Designing a minibinder against a bacterial DUF433 domain-containing protein

The target is a bacterial DUF433 domain-containing protein.

Target sequence: MATTTSEHVIRHTPGVIGGQAAVGNTRIGVWLLVGYRQLGRTDADILEGYPGLCQADLDATWEYYEHNKEEIDREIAYQDSDDEYDE

Starting binder: MSEEIKKQIKILEKLREKISEEEEIADKIINRGEYIVMKKGKKLSAEELKELLKDDLEKLSEAQRKEIEALIEELFQ

Here is the predicted structure of the unmutated complex.
Amino acid sequence: MATTTSEHVIRHTPGVIGGQAAVGNTRIGVWLLVGYRQLGRTDADILEGYPGLCQADLDATWEYYEHNKEEIDREIAYQDSDDEYDE
Amino acid sequence: MSEEIKKQIKILEKLREKISEEEEIADKIINRGEYIVMKKGKKLSAEELKELLKDDLEKLSEAQRKEIEALIEELFQ
Repeated sequence: MATTTSEHVIRHTPGVIGGQAAVGNTRIGVWLLVGYRQLGRTDADILEGYPGLCQADLDATWEYYEHNKEEIDREIAYQDSDDEYDE
Repeated sequence: MSEEIKKQIKILEKLREKISEEEEIADKIINRGEYIVMKKGKKLSAEELKELLKDDLEKLSEAQRKEIEALIEELFQ
């Protein structure tokens, strides 16, 4: 009963991280959370670092990724490629 | 993960709360900063983080850039 669709859904909102998929009413990108998982972070680790999120937020994020892998993989790859500069 | 990394993520989240006027640019900077901290897997200095975010910070107005840089220096020290 604590779950509301508007609070725990993945949204694309103009002006929020350039319209990228974000978790609920937050400015936390789906790509960021998926990136954390790919780096080996557990759901518990993520929730510990983001006390404003709940498991329902993560579940929605993982489900979004399962249906939008190309979008999210592309964003993560973009963020990683900028990190390759050895300046 | 290490307590140091979790602490730096929390600092960046506090910084996001303080600099939300230019949400689109600030959001991207904070999301990227948090990713960098997590990906590097080690504690970053304020100078390291600012250098890694330099191109993004240059997209801000001078006043906003200086405010964000000062907060990074204060909170990451």

All structures and binding effects described here come from computation, not experiment.

The first step is E24L/N31Y. Binder E24 lies against target G15 and G18, while N31 hydrogen-bonds to the backbone of target R27 and G29 and touches W31 and L32. Predicted affinity falls sharply, and the variant cannot be placed reliably. Tyrosine may be too large for a site so close to the target backbone, though leucine could share the blame.

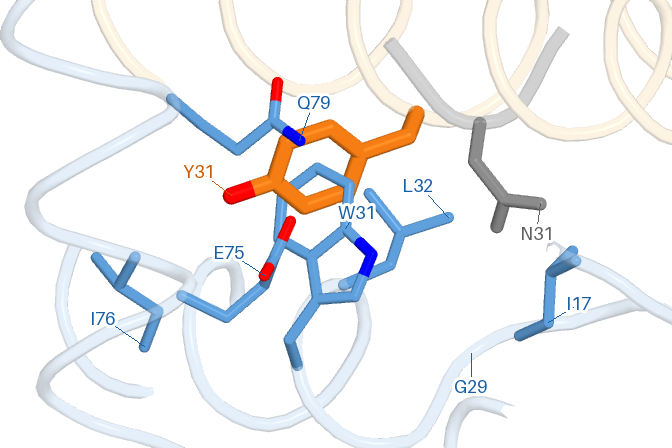
N31Y laid onto the earlier pose near target G29, W31 and L32, with the old side chain gray, the new one orange and target residues blue. Each close-up shows one of several predicted models, with close polar atoms joined by dashes; the text goes by what most predictions agree on, which may be fewer bonds.

Next comes R32H/M38I/D56R. R32 hydrogen-bonds to target Q79, M38 rests against Y36 and R41, and D56 has no steady partner. The modelled interface improves, and all three substitutions enter the baseline. H32 hydrogen-bonds to target Q79 and D83, I38 keeps methionine's neighbors, and R56 bonds to Q79 and forms a salt bridge with D82. Trading an acid for a base beside this acidic helix plausibly helps, but no substitution is isolated.

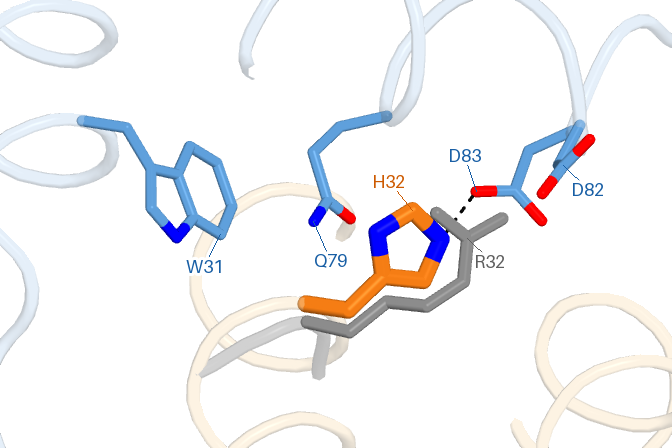
R32H with target W31, Q79, D82 and D83.

I9W/D27K/N31D/K39E changes the residues that meet target Y50 (I9), I17 and R27 (D27), the R27 backbone (N31), and L39 and D80 (K39). The predicted loss is large, with no trustworthy pose. The charge reversals are likely culprits, since each would turn a salt bridge into a repulsion.

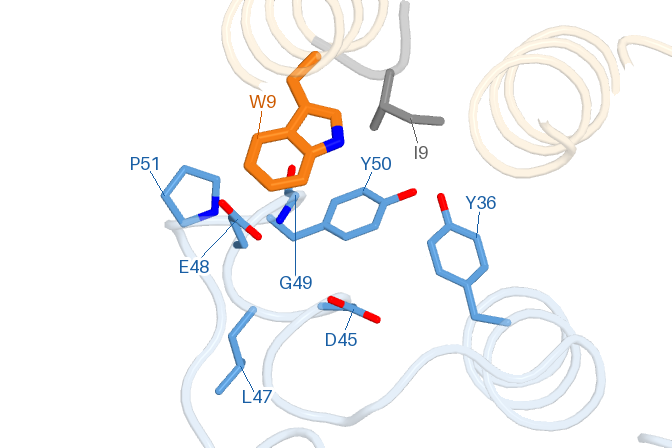
I9W laid onto the earlier pose near target Y36, G49 and Y50.

In D27E/N31Q/I36A/I38Q, the outgoing D27 pairs with target R27, N31 bonds to that residue's backbone, I36 touches D83, and I38 lies against Y36 and R41. The modelled interface deteriorates badly. E27 loses the salt bridge and I17, Q31 bonds to the backbone but leaves W31, and A36 only grazes D83. Q38 adds a hydrogen bond to R41. Longer side chains at 27 and 31 may fit poorly despite their familiar chemistry.

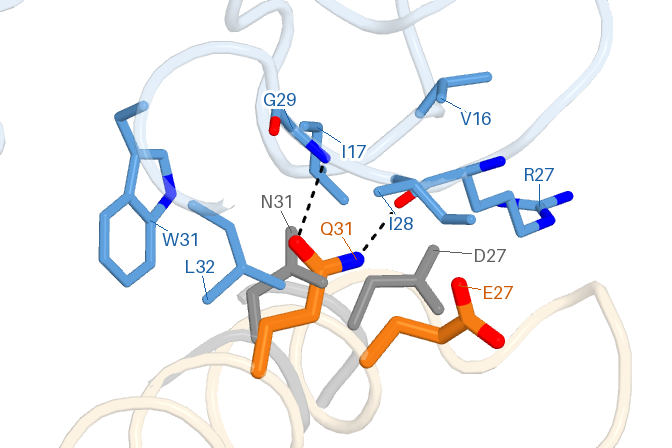
N31Q and D27E with target I17, R27, G29, W31 and L32.

The next step, E21S/K39I, replaces a loop glutamate with no steady contact and the lysine that lies along target L39 and pairs with D80. Predicted binding is much weaker, and no dependable pose emerges. Suspicion falls mainly on I39, which is greasy enough for the leucine but offers the aspartate nothing.

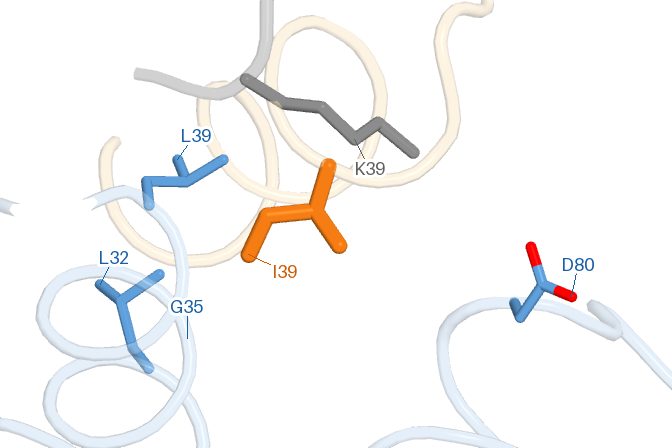
K39I with target L32, G35, L39 and D80.

E34K/R56K alters E34, which hydrogen-bonds to target Y50, and R56, which engages Q79 and D82. Predicted affinity falls. K34 touches L32 and Y50 without the hydrogen bond, and K56 keeps the salt bridge but loses Q79. Lysine may be unable to bridge both partners as arginine's broad guanidinium does, although position 34 could also contribute.

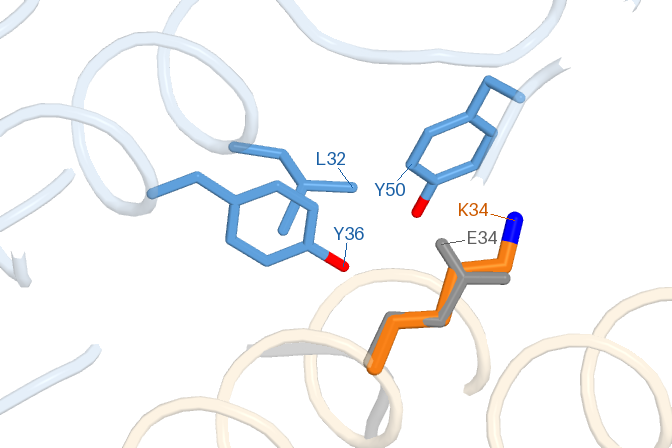
E34K with target L32, Y36 and Y50.

With E24H/D27N, the changes fall on E24, beside target G15 and G18, and D27, which meets I17 and pairs with R27. Predicted binding is about the same, so the baseline stays. H24 lies against I17 and G18, N27 hydrogen-bonds to R27, and the binder's loop picks up contacts with V16 and R27. A neutral residue of aspartate's size seems tolerable at 27, at least in this company.

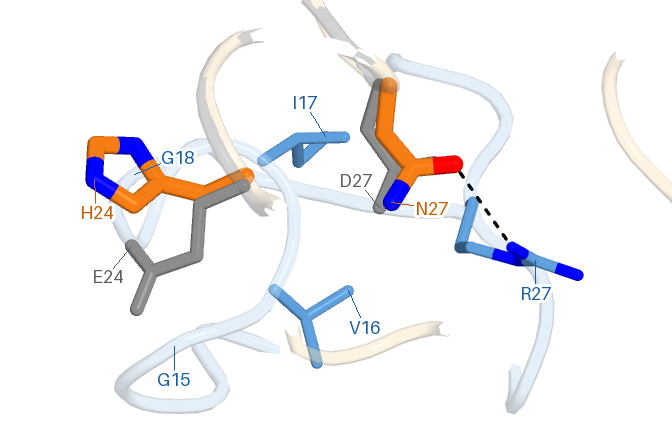
E24H and D27N with target G15, I17, G18 and R27.

I36S/I38K puts polar residues in place of the isoleucines touching target D83 (I36) and Y36 and R41 (I38). A large predicted loss follows, and the binder's placement becomes uncertain. K38 would bring positive charge up to R41, and serine may also support the binder's helix less well.

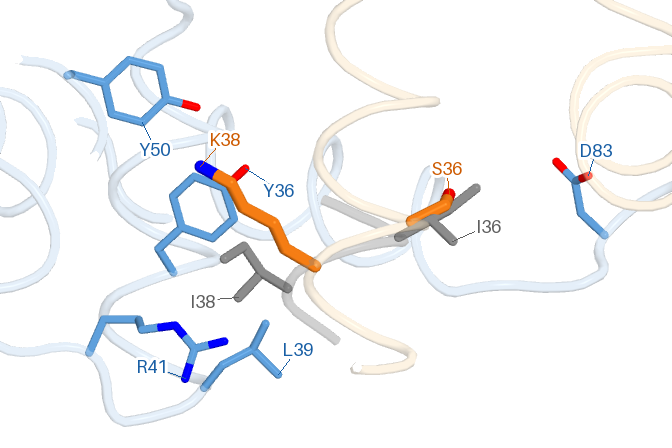
I38K and I36S with target Y36, L39, R41 and D83.

E13D/E21Q shortens the glutamate resting against target Y50 and neutralizes the one without a steady partner. The modelled interface scores about level with the baseline, which is retained. D13 still meets Y50 and Q21 just brushes R27, suggesting that neither original glutamate contributes much that is specific.

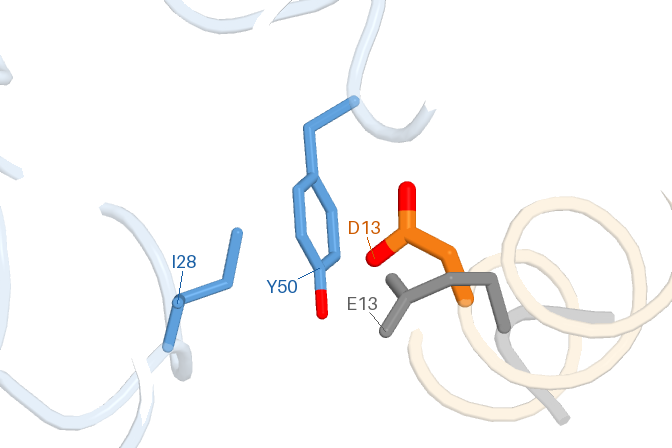
E13D with target I28 and Y50.

I36V/L52A trims I36, next to target D83, and L52, next to Y85. There is a predicted gain, and both are carried forward. V36 only skims D83 and A52 has no steady contact. Elsewhere, binder K39 gains a salt bridge to D86, and K10 and D27 bond to the backbone of E48 and I17 respectively. Less bulk may let the partners settle differently, but the substituted residues' own contacts do not explain the result.

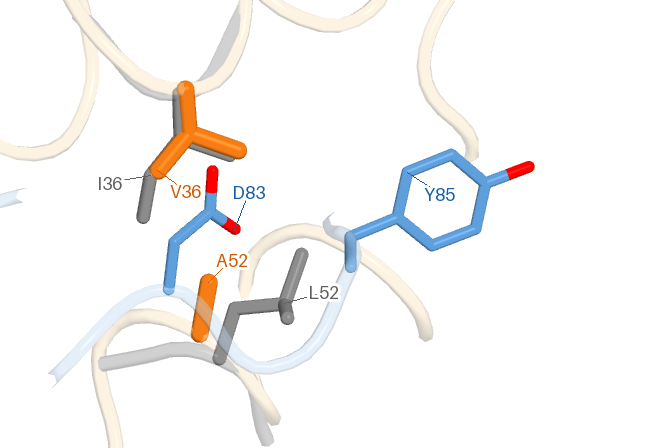
L52A and I36V with target D83 and Y85.

Then comes I38E/K39H. In the baseline, I38 touches target Y36 and L39, and K39 pairs with D80, D83 and D86. Predicted affinity drops steeply. E38 forms a salt bridge with R41, but H39 retains only a contact with L39. Histidine is shorter than lysine and mostly uncharged, so the new ion pair probably cannot repay those lost at the acidic patch.

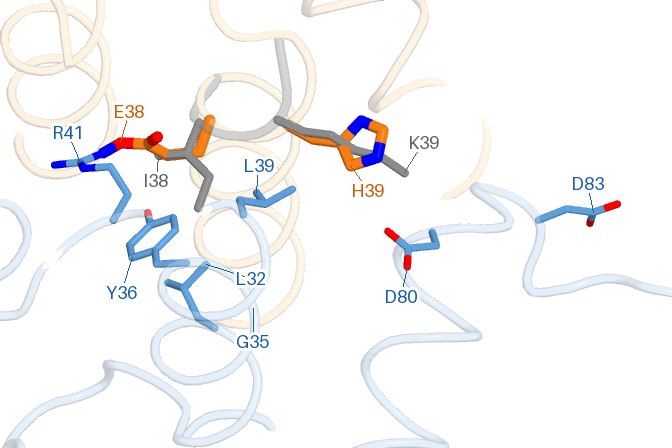
I38E and K39H with target Y36, L39, R41, D80 and D83.

In K10R/S20T/E34A/K43A, K10 starts out bonded to the target's E48 backbone, E34 touches L32 and hydrogen-bonds to Y50, and S20 and K43 have no steady contacts. Predicted binding is stronger, making this the baseline. R10 keeps the bond and adds G49, A34 touches only L32, and T20 and A43 stay unengaged. Binder I9 also reaches Y36 and G49. Alanine may make room for a closer approach, though the credit cannot be divided. The bond from E34 to Y50 is evidently dispensable here.

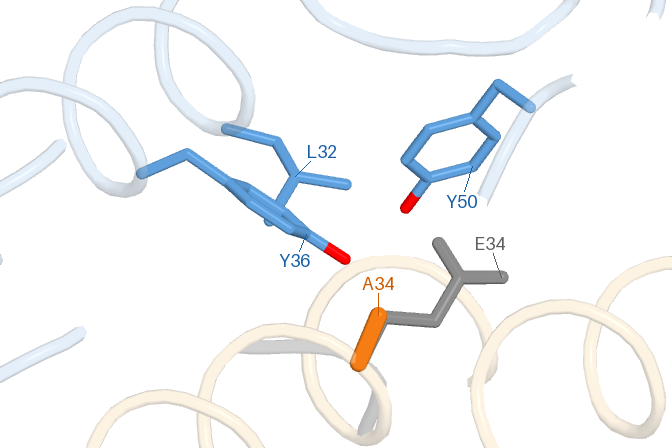
E34A with target L32, Y36 and Y50.

H32K/I38M/R56E revisits H32, bonded to target Q79, I38, beside Y36, L39 and R41, and R56, which holds Q79 and D82. The modelled interface deteriorates markedly. K32 pairs with D82 and M38 stays near Y36 and R41, but E56 loses Q79 and sets its negative charge close to D82. That repulsion is the most obvious candidate for the cause.

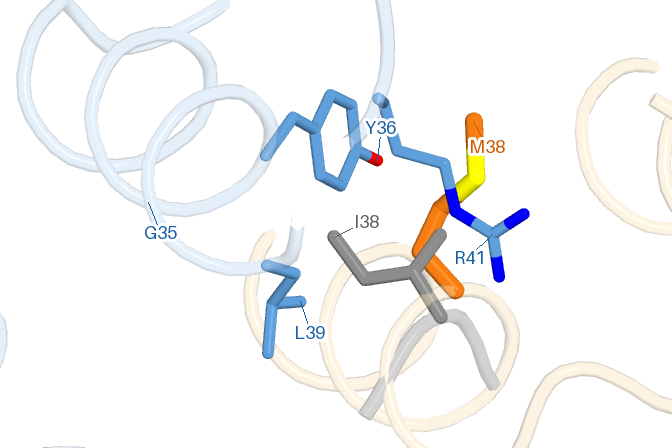
I38M with target G35, Y36, L39 and R41.

E24S is tried alone. E24 lies across target G15, I17 and G18 and hydrogen-bonds to the G18 backbone. The outcome is a predicted loss. S24 bonds to the backbone of both glycines but gives up glutamate's packing, and several contacts near the binder's N terminus disappear. The added hydrogen bond apparently does not make up for the lost surface.

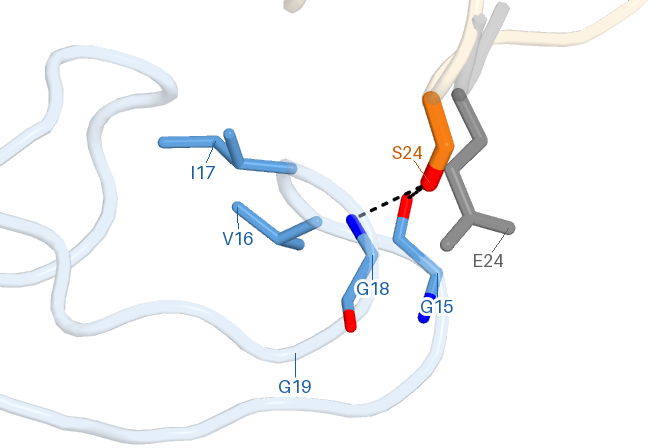
E24S with target G15, V16, I17 and G18.

E13W/E24S makes the same substitution at the glycine loop and also replaces E13, which touches target Y50. Predicted affinity rises, and both join the baseline. W13 spreads across R27, I28 and Y50 and hydrogen-bonds to Y50, while S24 bonds as before. Since E24S alone was unfavorable, the gain points to tryptophan, whose large ring probably covers a surface that glutamate and aspartate could only reach the edge of.

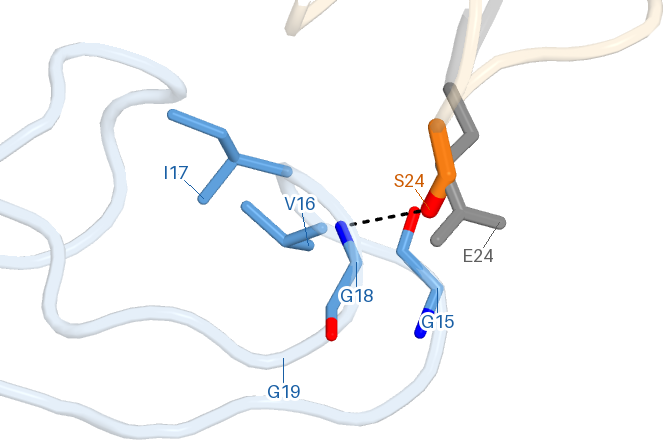
E24S with target G15, I17, G18 and G19.

Q8N shortens a first-helix residue that has no steady target contact. The modelled interface improves, and the substitution is kept. N8 has no steady contact either, while distant binder H32 gains a hydrogen bond to D83. The contacts offer no direct explanation.

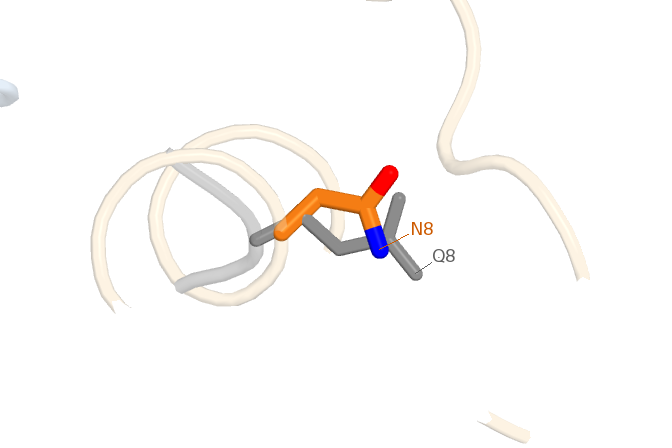
Q8N, with no target residue close enough to be drawn.

E23D/R56K makes conservative changes to E23, paired with target R27, and R56, engaged with Q79 and D82. Predicted binding is weaker. D23 preserves its salt bridge, but K56 loses D82 and only grazes Q79, and H32 loses its bond to D83. As in the earlier lysine variant, arginine's reach and hydrogen bonding seem to matter beyond its charge.

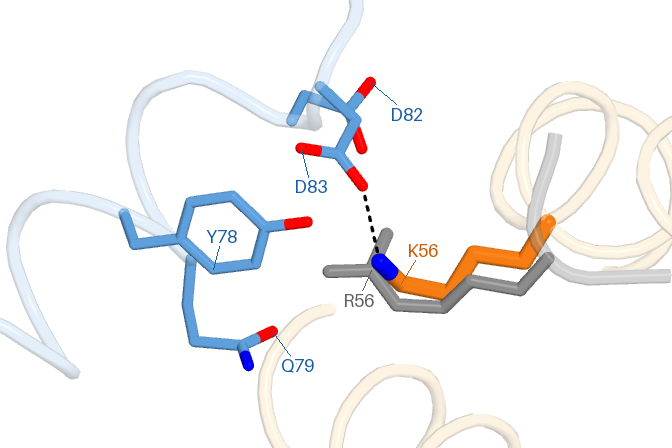
R56K with target Y78, Q79, D82 and D83.

The best design is therefore the one reached with Q8N, carrying Q8N/K10R/E13W/S20T/E24S/R32H/E34A/I36V/M38I/K43A/L52A/D56R. Its modelled interface is confident, and its predicted binding is far stronger than that of the starting binder.

Final binder: MSEEIKKNIRILWKLREKITEEESIADKIINHGAYVVIKKGKALSAEELKEALKDRLEKLSEAQRKEIEALIEELFQ

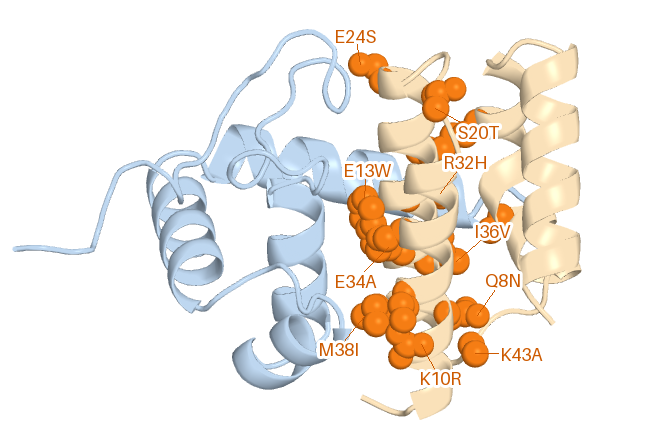
The final complex, with the target pale blue, the binder pale orange and side chains that differ from the start as orange spheres.

For this target, the predictions favor a second helix that matches both nonpolar surface and charge. Binder Y35, never varied, lies among target W31, L32, G35 and L39 and hydrogen-bonds to D80. Beside it, position 38 suits a nonpolar residue such as isoleucine, and 34 can be as small as alanine. The target's acidic helix favors lysine at 39 for D80 and D83 and arginine at 56 for Q79 and D82, with H32 adding hydrogen bonds.

Around target R27, the predictions favor short polar side chains: asparagine at 31 to bond to the backbone, and aspartate, or possibly asparagine, at 27. Tryptophan at 13, covering R27, I28 and Y50, is the best-supported gain with a structural explanation, whereas S24 was carried along with it. The changes to avoid, mostly inferred from combined substitutions, are replacing N31 or K39, lengthening D27, reversing the charge at 27 or 56, shortening R56 to lysine, putting polar or charged residues at 38, and shrinking 36 below valine.